# Tuning an antibody Fv against a Bacteroidota Cu+-exporting ATPase

The surface this Fv covered on the Cu+-exporting ATPase from Bacteroidota consisted of a glycine-rich, cysteine-bearing loop, the start of the following helix, and neighboring strands and turns. Every structure and binding outcome here came from computation, with nothing measured in the lab.

Target: MENSIKHTYQIGGMSCGGCVATVKNRLSSAPGVTSVSVDLAKKEAEITSSAIIKADTLQDALKNTHYTIAELKSV

Starting Fv: VH: EVQLVQSGAEVKKPGASVKVSCKASGYTSTHYDIHWVRQAPGQGLEWIGGIQPESGAAKYRQKFQGRVTMTADTSTSTVYMELSSLRSEDTAVYYCAREGIDDDDGHNIFGLAVWGQGTLVTVSS VL: DVQVTQSPSSLSASVGDRVTITCRSSQSLLDSNGRNYLSWYLHKPGKAPQLLIYEASRRASGVPDRFSGSGSGTDFTLTISSLQPEDFATYYCMQAWDYPFTFGQGTKVEIK

Backbone model:
Amino acid sequence: MENSIKHTYQIGGMSCGGCVATVKNRLSSAPGVTSVSVDLAKKEAEITSSAIIKADTLQDALKNTHYTIAELKSV
Amino acid sequence: EVQLVQSGAEVKKPGASVKVSCKASGYTSTHYDIHWVRQAPGQGLEWIGGIQPESGAAKYRQKFQGRVTMTADTSTSTVYMELSSLRSEDTAVYYCAREGIDDDDGHNIFGLAVWGQGTLVTVSS
Amino acid sequence: DVQVTQSPSSLSASVGDRVTITCRSSQSLLDSNGRNYLSWYLHKPGKAPQLLIYEASRRASGVPDRFSGSGSGTDFTLTISSLQPEDFATYYCMQAWDYPFTFGQGTKVEIK
Repeated sequence: MENSIKHTYQIGGMSCGGCVATVKNRLSSAPGVTSVSVDLAKKEAEITSSAIIKADTLQDALKNTHYTIAELKSV
Repeated sequence: EVQLVQSGAEVKKPGASVKVSCKASGYTSTHYDIHWVRQAPGQGLEWIGGIQPESGAAKYRQKFQGRVTMTADTSTSTVYMELSSLRSEDTAVYYCAREGIDDDDGHNIFGLAVWGQGTLVTVSS
Repeated sequence: DVQVTQSPSSLSASVGDRVTITCRSSQSLLDSNGRNYLSWYLHKPGKAPQLLIYEASRRASGVPDRFSGSGSGTDFTLTISSLQPEDFATYYCMQAWDYPFTFGQGTKVEIK
């Protein structure tokens, strides 16, 4: 589908360099995700998908880890 | 400028628990982790664990797993570390530290740039 | 766990000397974006540690330019180009590649 959506989420517990690969791989396996870009400096993941994905679905991809995912807080 | 102010020194007996607080003041972002590091007399620095205040996501060094709990109260900008079943070898200065940034947004999340003043915990019979 | 090992454990030097401290990691700390997850700290008795260098080579704000970091992957160096009286301290490297974060054992720099 050419109708790609990019949404950015806050990632909790991500303070290590190797954390990036783990978070990226886990989120990439979530249903509906096309690609994942992780920014360790901002503690964010940008999810590319065909439709908006619920944060709960993304959190489930991170189960059995200490990482959390949430919608970005308003500035 | 961000400051981390810790609670005062504590003297405990073996088997007791201690809860050290770390209050952030000044401008701070709550999605950066607060880490706890200790130094026992004559020893080097030892990372204990870290917590992201907003989410409560916490990770502990394995040797402390089961004895340490880190919590956060974002309404007061305060993080706590509780260490239970204290032993004499837990005598140390305990520091909280925040991942820091140069005034550049989102940069420098890999260095502990802001440190609390330290809290001496003495465990003795 | 990722281990980091410092060398030497201690050294004595005079004011004005060039000091070199090494830190070696048991595995690469380099990510695909070219960042190294290694930092250097200065610690004096009775004071909190102070961040000197992050990402192997970047000086923290307010740190004098006589402090520099170099290296990549597994081998890292902290250099003090001209030692000053206030630089006697214990220096630590820390890796932030993987949990648990680990410090080197420290290098005590004593001024003759």

Numbering is sequential along each chain rather than following an antibody scheme. Binder residues are labeled heavy or light. Each variant was built on and compared with the best design so far, called the reference.

## 1. Light Trp97Leu

Placed in the reference, light Trp97Leu was predicted to be unfavorable to binding. This CDR-L3 tryptophan had lain against target Gly17 and Gly18 and made backbone hydrogen bonds to both. Leucine kept the bonds but lost the packing, and light Tyr37 lost contact with target Leu40. Glycines leave the backbone exposed, and a flat ring probably covered it better than a branched side chain.

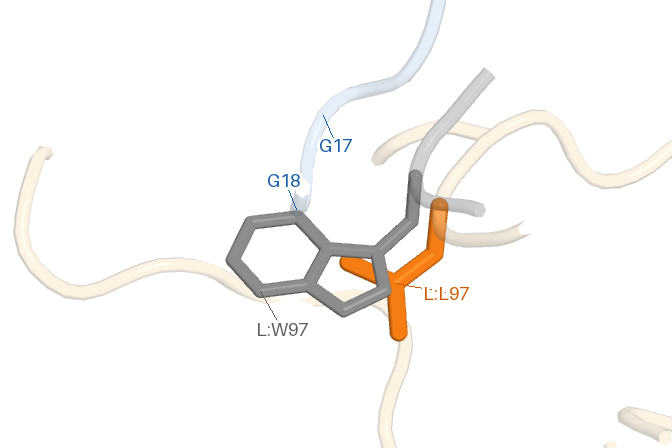
Light Trp97Leu beside target Gly17 and Gly18, with the old side chain gray, the new one orange and target residues blue. These views use one predicted model apiece and draw its polar contacts as dashes; the text goes by what most predictions agree on, which may be fewer bonds.

## 2. Heavy Ser55Gly + light Tyr99Phe

Heavy Ser55Gly + light Tyr99Phe: a much worse predicted binder. The serine had touched target Thr68. The tyrosine had hydrogen-bonded to the backbone of target Gly13 and Ser15 while resting against Cys16, Cys19 and His66. The variant could not be placed reliably on the target. Losing the tyrosine hydroxyl was a plausible cause, although glycine may also have loosened CDR-H2.

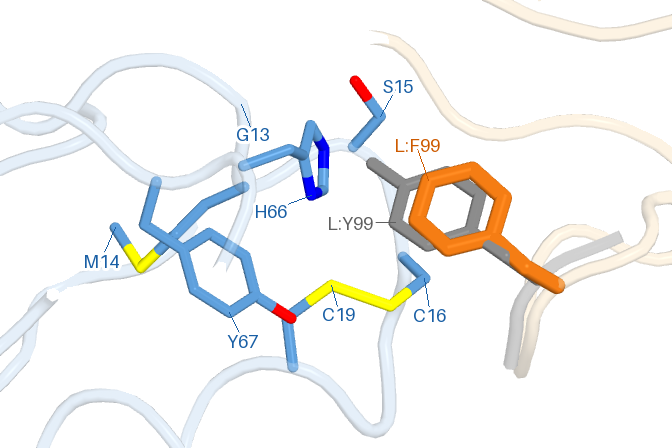
Light Tyr99Phe with target Gly13, Ser15, Cys16, Cys19 and His66.

## 3. Light Trp97Tyr

The change modeled here was light Trp97Tyr, and it appeared to leave binding essentially unaffected. Tyrosine preserved both the backbone bonds and the packing with target Gly17 and Gly18, suggesting that a smaller aromatic face was enough. The reference kept tryptophan.

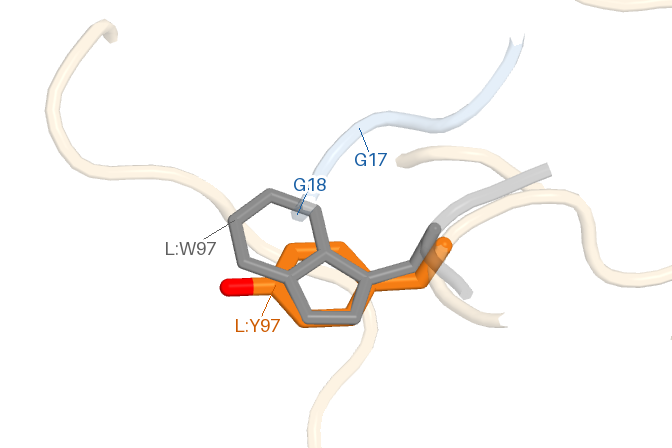
Light Trp97Tyr beside target Gly17 and Gly18.

## 4. Heavy Gln52His + heavy Ser55Leu

After heavy Gln52His + Ser55Leu, the binder was predicted to hold the target more tightly than the reference did. In CDR-H2, histidine sat against target Gly12, as glutamine had. Leucine reached target Gln10 and Gly12, while heavy Ala57 took over the serine's contact with target Thr68. The larger nonpolar side chain may have covered the strand more fully, but neither change was tested alone. Both were carried into the new reference.

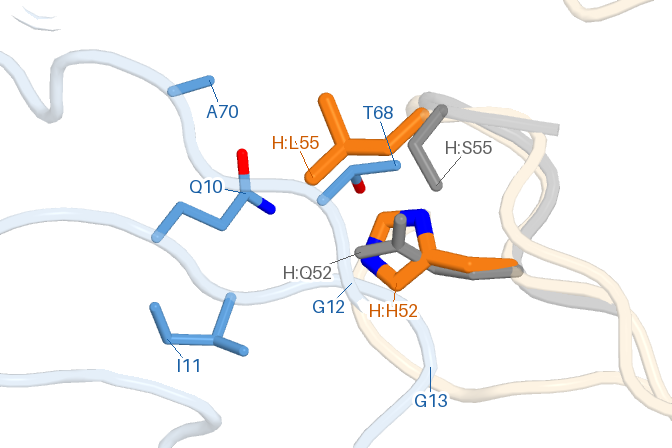
Heavy Gln52His + Ser55Leu with target Gln10, Gly12 and Thr68.

## 5. Light Leu30Asp + light Trp97Leu

In the prediction, light Leu30Asp + Trp97Leu seemed inconsequential for binding. Light position 30 had no lasting target contact with either side chain. Light Leu97 kept the backbone bonds and this time stayed against target Gly17, though not Gly18. Heavy Leu55 replaced heavy Ala57 against target Thr68. The retained glycine contact might explain why leucine was tolerated here, but the aspartate and the altered CDR-H2 complicated that comparison. Neither change was kept.

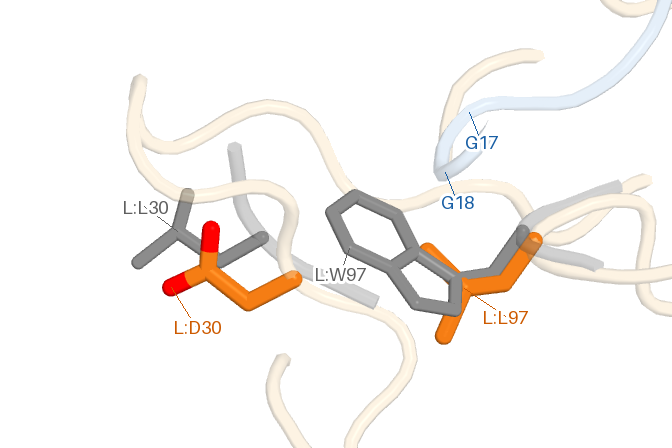
Light Leu30Asp + Trp97Leu, shown with target Gly17 and Gly18.

## 6. Heavy Asp33Pro + heavy Gly106Met

Heavy Asp33Pro + Gly106Met: a far poorer binder, as computed. The CDR-H1 aspartate had hydrogen-bonded to target Ser15, whereas the CDR-H3 glycine had only grazed target Ala41. No dependable binding arrangement emerged. Proline cannot supply that hydrogen bond and constrains the backbone, but methionine's bulk could also have contributed.

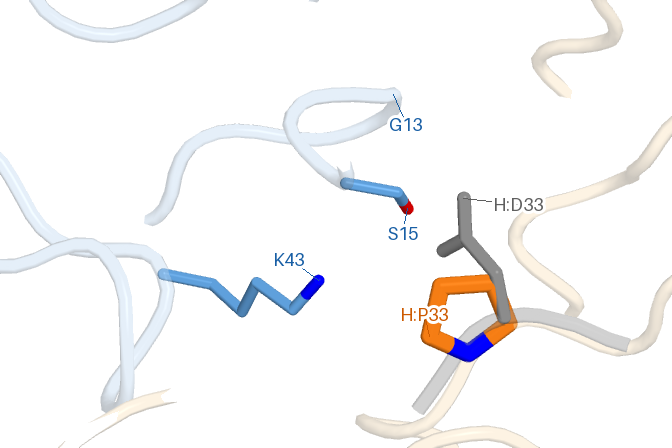
Heavy Asp33Pro, superimposed on the reference's pose, with target Gly13, Ser15 and Lys43.

## 7. Heavy Glu99Thr

When heavy Glu99Thr was modeled, it appeared to impair binding severely. This CDR-H3 glutamate had made a hydrogen bond to target Ser15 and a salt bridge to target Lys43. Threonine, shorter and uncharged, made no consistent contact. Heavy Asp33 picked up a salt bridge to the lysine, which apparently did not compensate.

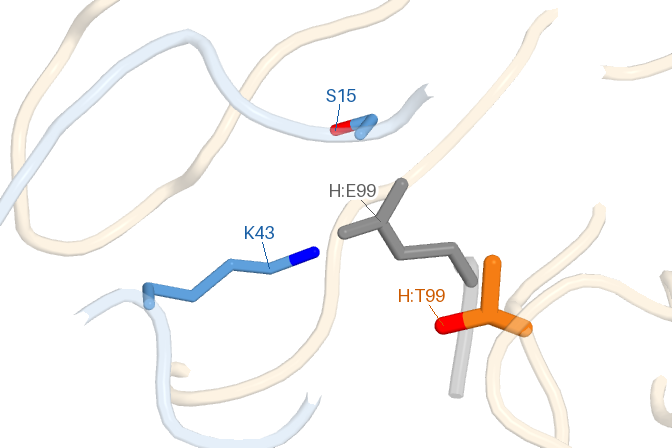
Heavy Glu99Thr with target Ser15 and Lys43.

## 8. Light Tyr99Asn

After light Tyr99Asn, the binder was expected to grip far more loosely than the reference. Its position on the target was too uncertain to assign contacts. Asparagine can form hydrogen bonds, but it probably lacked both the reach to the target's Gly13 and Ser15 backbone and the surface to cover Cys16, Cys19 and His66.

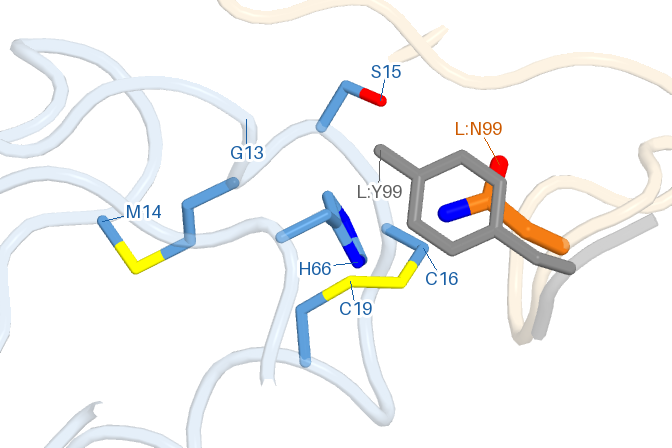
Light Tyr99Asn with target Gly13, Ser15, Cys16, Cys19 and His66.

## 9. Heavy Asp33Asn + light Tyr99Met

Added to the reference, heavy Asp33Asn + light Tyr99Met seemed highly unfavorable to predicted binding. Asparagine retained the hydrogen bond to target Ser15, and heavy Glu99 gained packing there. Methionine touched only that serine, giving up the tyrosine's hydrogen bonds and wider contacts. This pointed toward the light-chain change, although removing the aspartate's charge may have mattered too.

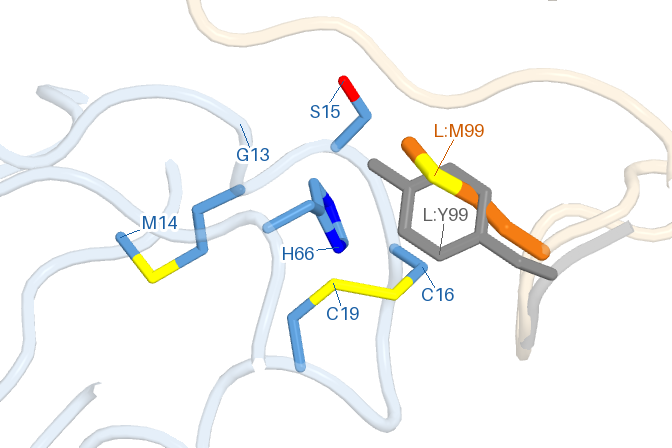
Light Tyr99Met near target Ser15, Cys16, Cys19 and His66.

## 10. Light Tyr37Val + light Tyr99Ile

Light Tyr37Val + Tyr99Ile: a much weaker binder in the model. In CDR-L1, Tyr37 had covered target Gly17 and Leu40, but valine only brushed the glycine. Isoleucine kept just the contact with target His66.

Elsewhere, heavy His52 and Leu55 left target Gly12, and light Trp97 lost its packing against target Gly17. Heavy Asp33 paired with target Lys43, and heavy Lys59 and Ile109 met target Ser15. Removing both rings apparently shifted how the Fv sat.

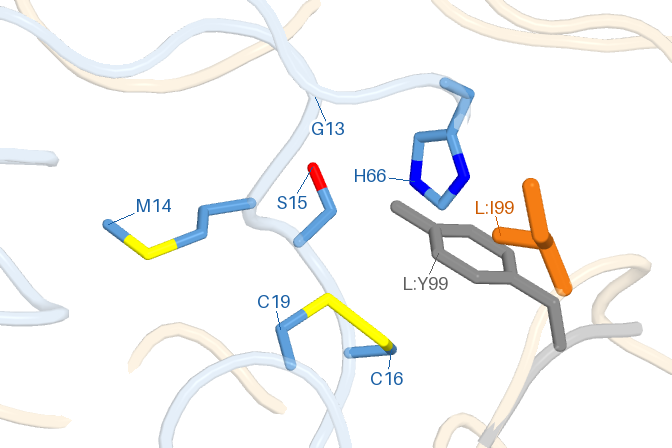
Light Tyr99Ile near target Gly13, Ser15 and His66.

## 11. Heavy Leu55Thr

Here the modeled change was heavy Leu55Thr, which appeared to weaken binding. Leucine had rested on target Gln10 and Gly12, whereas threonine merely skimmed Gly12 and Thr68. Heavy Ala57 also lost contact with target Thr68. The shorter, more polar side chain probably covered too little of the strand.

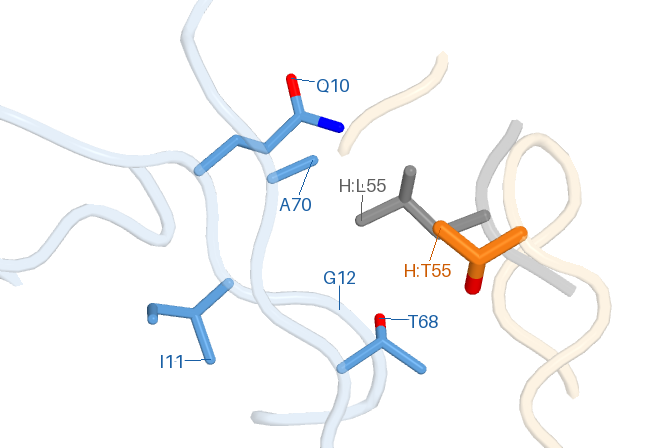
Heavy Leu55Thr with target Gln10, Gly12 and Thr68.

## 12. Light Tyr99Leu

With light Tyr99Leu, the predicted hold on the target was far looser than the reference's. Leucine made only glancing contacts with target Gly13, Cys16 and His66, and the hydrogen bonds disappeared. Hydrophobicity alone seemed a poor substitute for a long aromatic side chain with a polar tip.

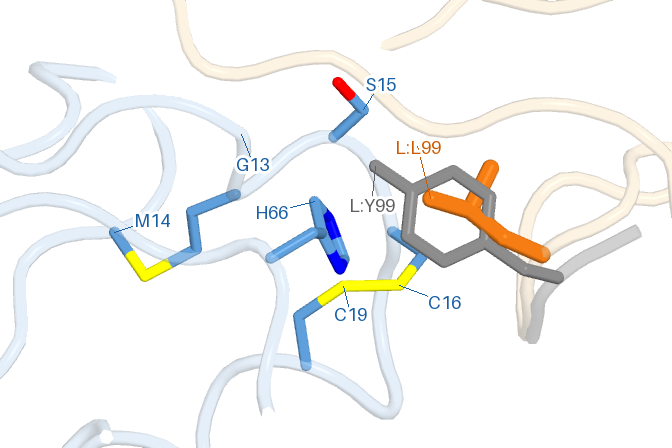
Light Tyr99Leu near target Gly13, Cys16 and His66.

## 13. Heavy Glu99Ala + heavy Gly106Lys

Heavy Glu99Ala + Gly106Lys seemed unfavorable to binding when modeled in the reference. Alanine lost the glutamate's bonds to target Ser15 and Lys43, while lysine, like glycine, hardly reached target Ala41. Heavy Ile109 displaced heavy Phe110 on target Leu40 and also contacted Ala41. That repacking might explain why the penalty was milder than with heavy Glu99Thr, but the paired changes left this unresolved.

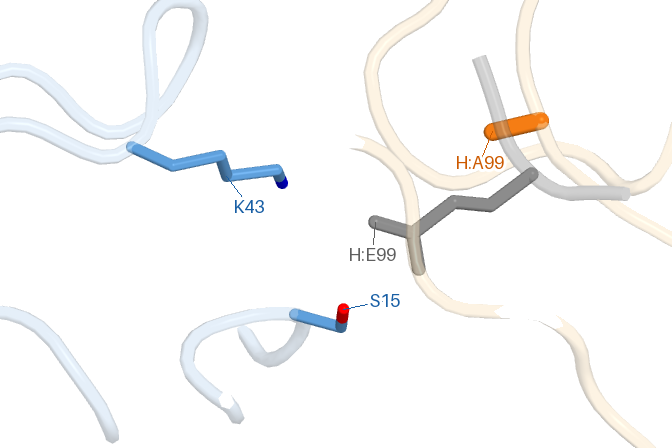
Heavy Glu99Ala with target Ser15 and Lys43.

## 14. Heavy His52Leu + heavy Leu55Thr

Heavy His52Leu + Leu55Thr: a far worse binder by prediction. Heavy Leu52 still met target Gly12, but threonine lost Gln10 and Gly12 and only grazed Thr68. Light Tyr99 lost target Cys19, while heavy Phe110 gained target Ala41. The drop exceeded that from heavy Leu55Thr alone, suggesting that histidine's flat, polar ring suited position 52 better than leucine, at least alongside threonine.

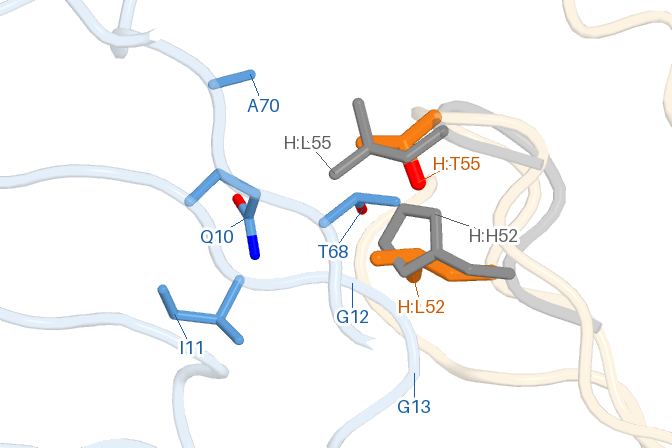
Heavy His52Leu + Leu55Thr with target Gln10, Gly12 and Thr68.

## 15. Heavy Phe110Ala

This variant modeled heavy Phe110Ala, which appeared to enhance binding. The CDR-H3 phenylalanine had leaned on target Leu40, and alanine made no persistent contact of its own. However, heavy His31 gained a hydrogen bond to the backbone of target Ala41, contact with target Lys42, and a hydrogen bond through its own backbone to target Lys43. Removing the ring may have let CDR-H1 settle against this patch. The change was kept.

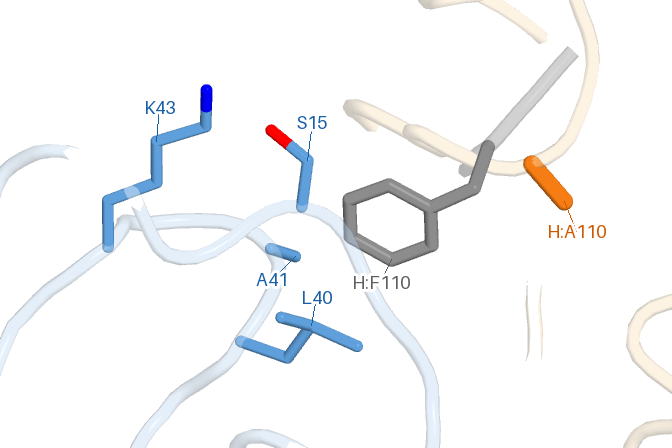
Heavy Phe110Ala with target Ser15, Leu40, Ala41 and Lys43.

## The resulting design and what the target wanted

The best design carried heavy Gln52His + Ser55Leu + Phe110Ala. It was predicted to bind far better than the starting Fv, with moderate confidence in the modeled interface.

Final Fv: VH: EVQLVQSGAEVKKPGASVKVSCKASGYTSTHYDIHWVRQAPGQGLEWIGGIHPELGAAKYRQKFQGRVTMTADTSTSTVYMELSSLRSEDTAVYYCAREGIDDDDGHNIAGLAVWGQGTLVTVSS VL: DVQVTQSPSSLSASVGDRVTITCRSSQSLLDSNGRNYLSWYLHKPGKAPQLLIYEASRRASGVPDRFSGSGSGTDFTLTISSLQPEDFATYYCMQAWDYPFTFGQGTKVEIK

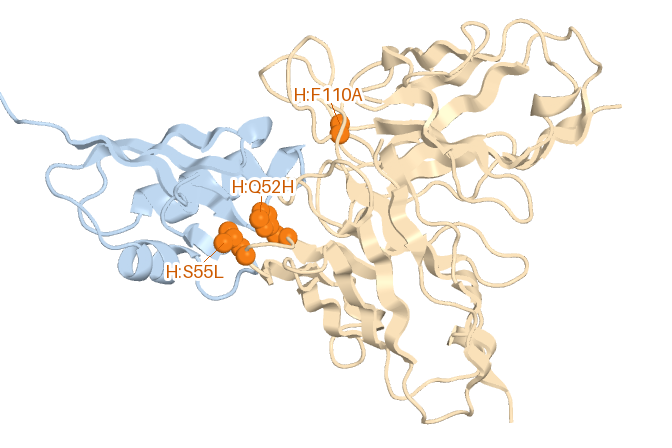
The whole final complex, with the target pale blue, the binder pale orange and the side chains of heavy Gln52His + Ser55Leu + Phe110Ala as orange spheres.

At the target's cysteine-bearing loop, the predictions favored light Tyr99, which combined ring packing with hydrogen bonds to the target backbone. Every variant replacing it fared far worse, including the single changes to asparagine and leucine. They also favored a long acidic side chain at heavy 99 for target Ser15 and Lys43. Heavy Asp33 shared those partners in the final design, but neither it nor light Tyr37 was changed alone.

Around that center, the predictions favored tryptophan or tyrosine at light 97 over the target's helix glycines, with leucine tolerated in only one of two settings. They preferred histidine at heavy 52 together with leucine at heavy 55 along the strand, and small alanine at heavy 110. The things to avoid were replacing light Tyr99, putting short neutral residues at heavy 99, trimming heavy Leu55 to threonine, and assuming that a bulky residue such as heavy Phe110 helped simply because it touched the target.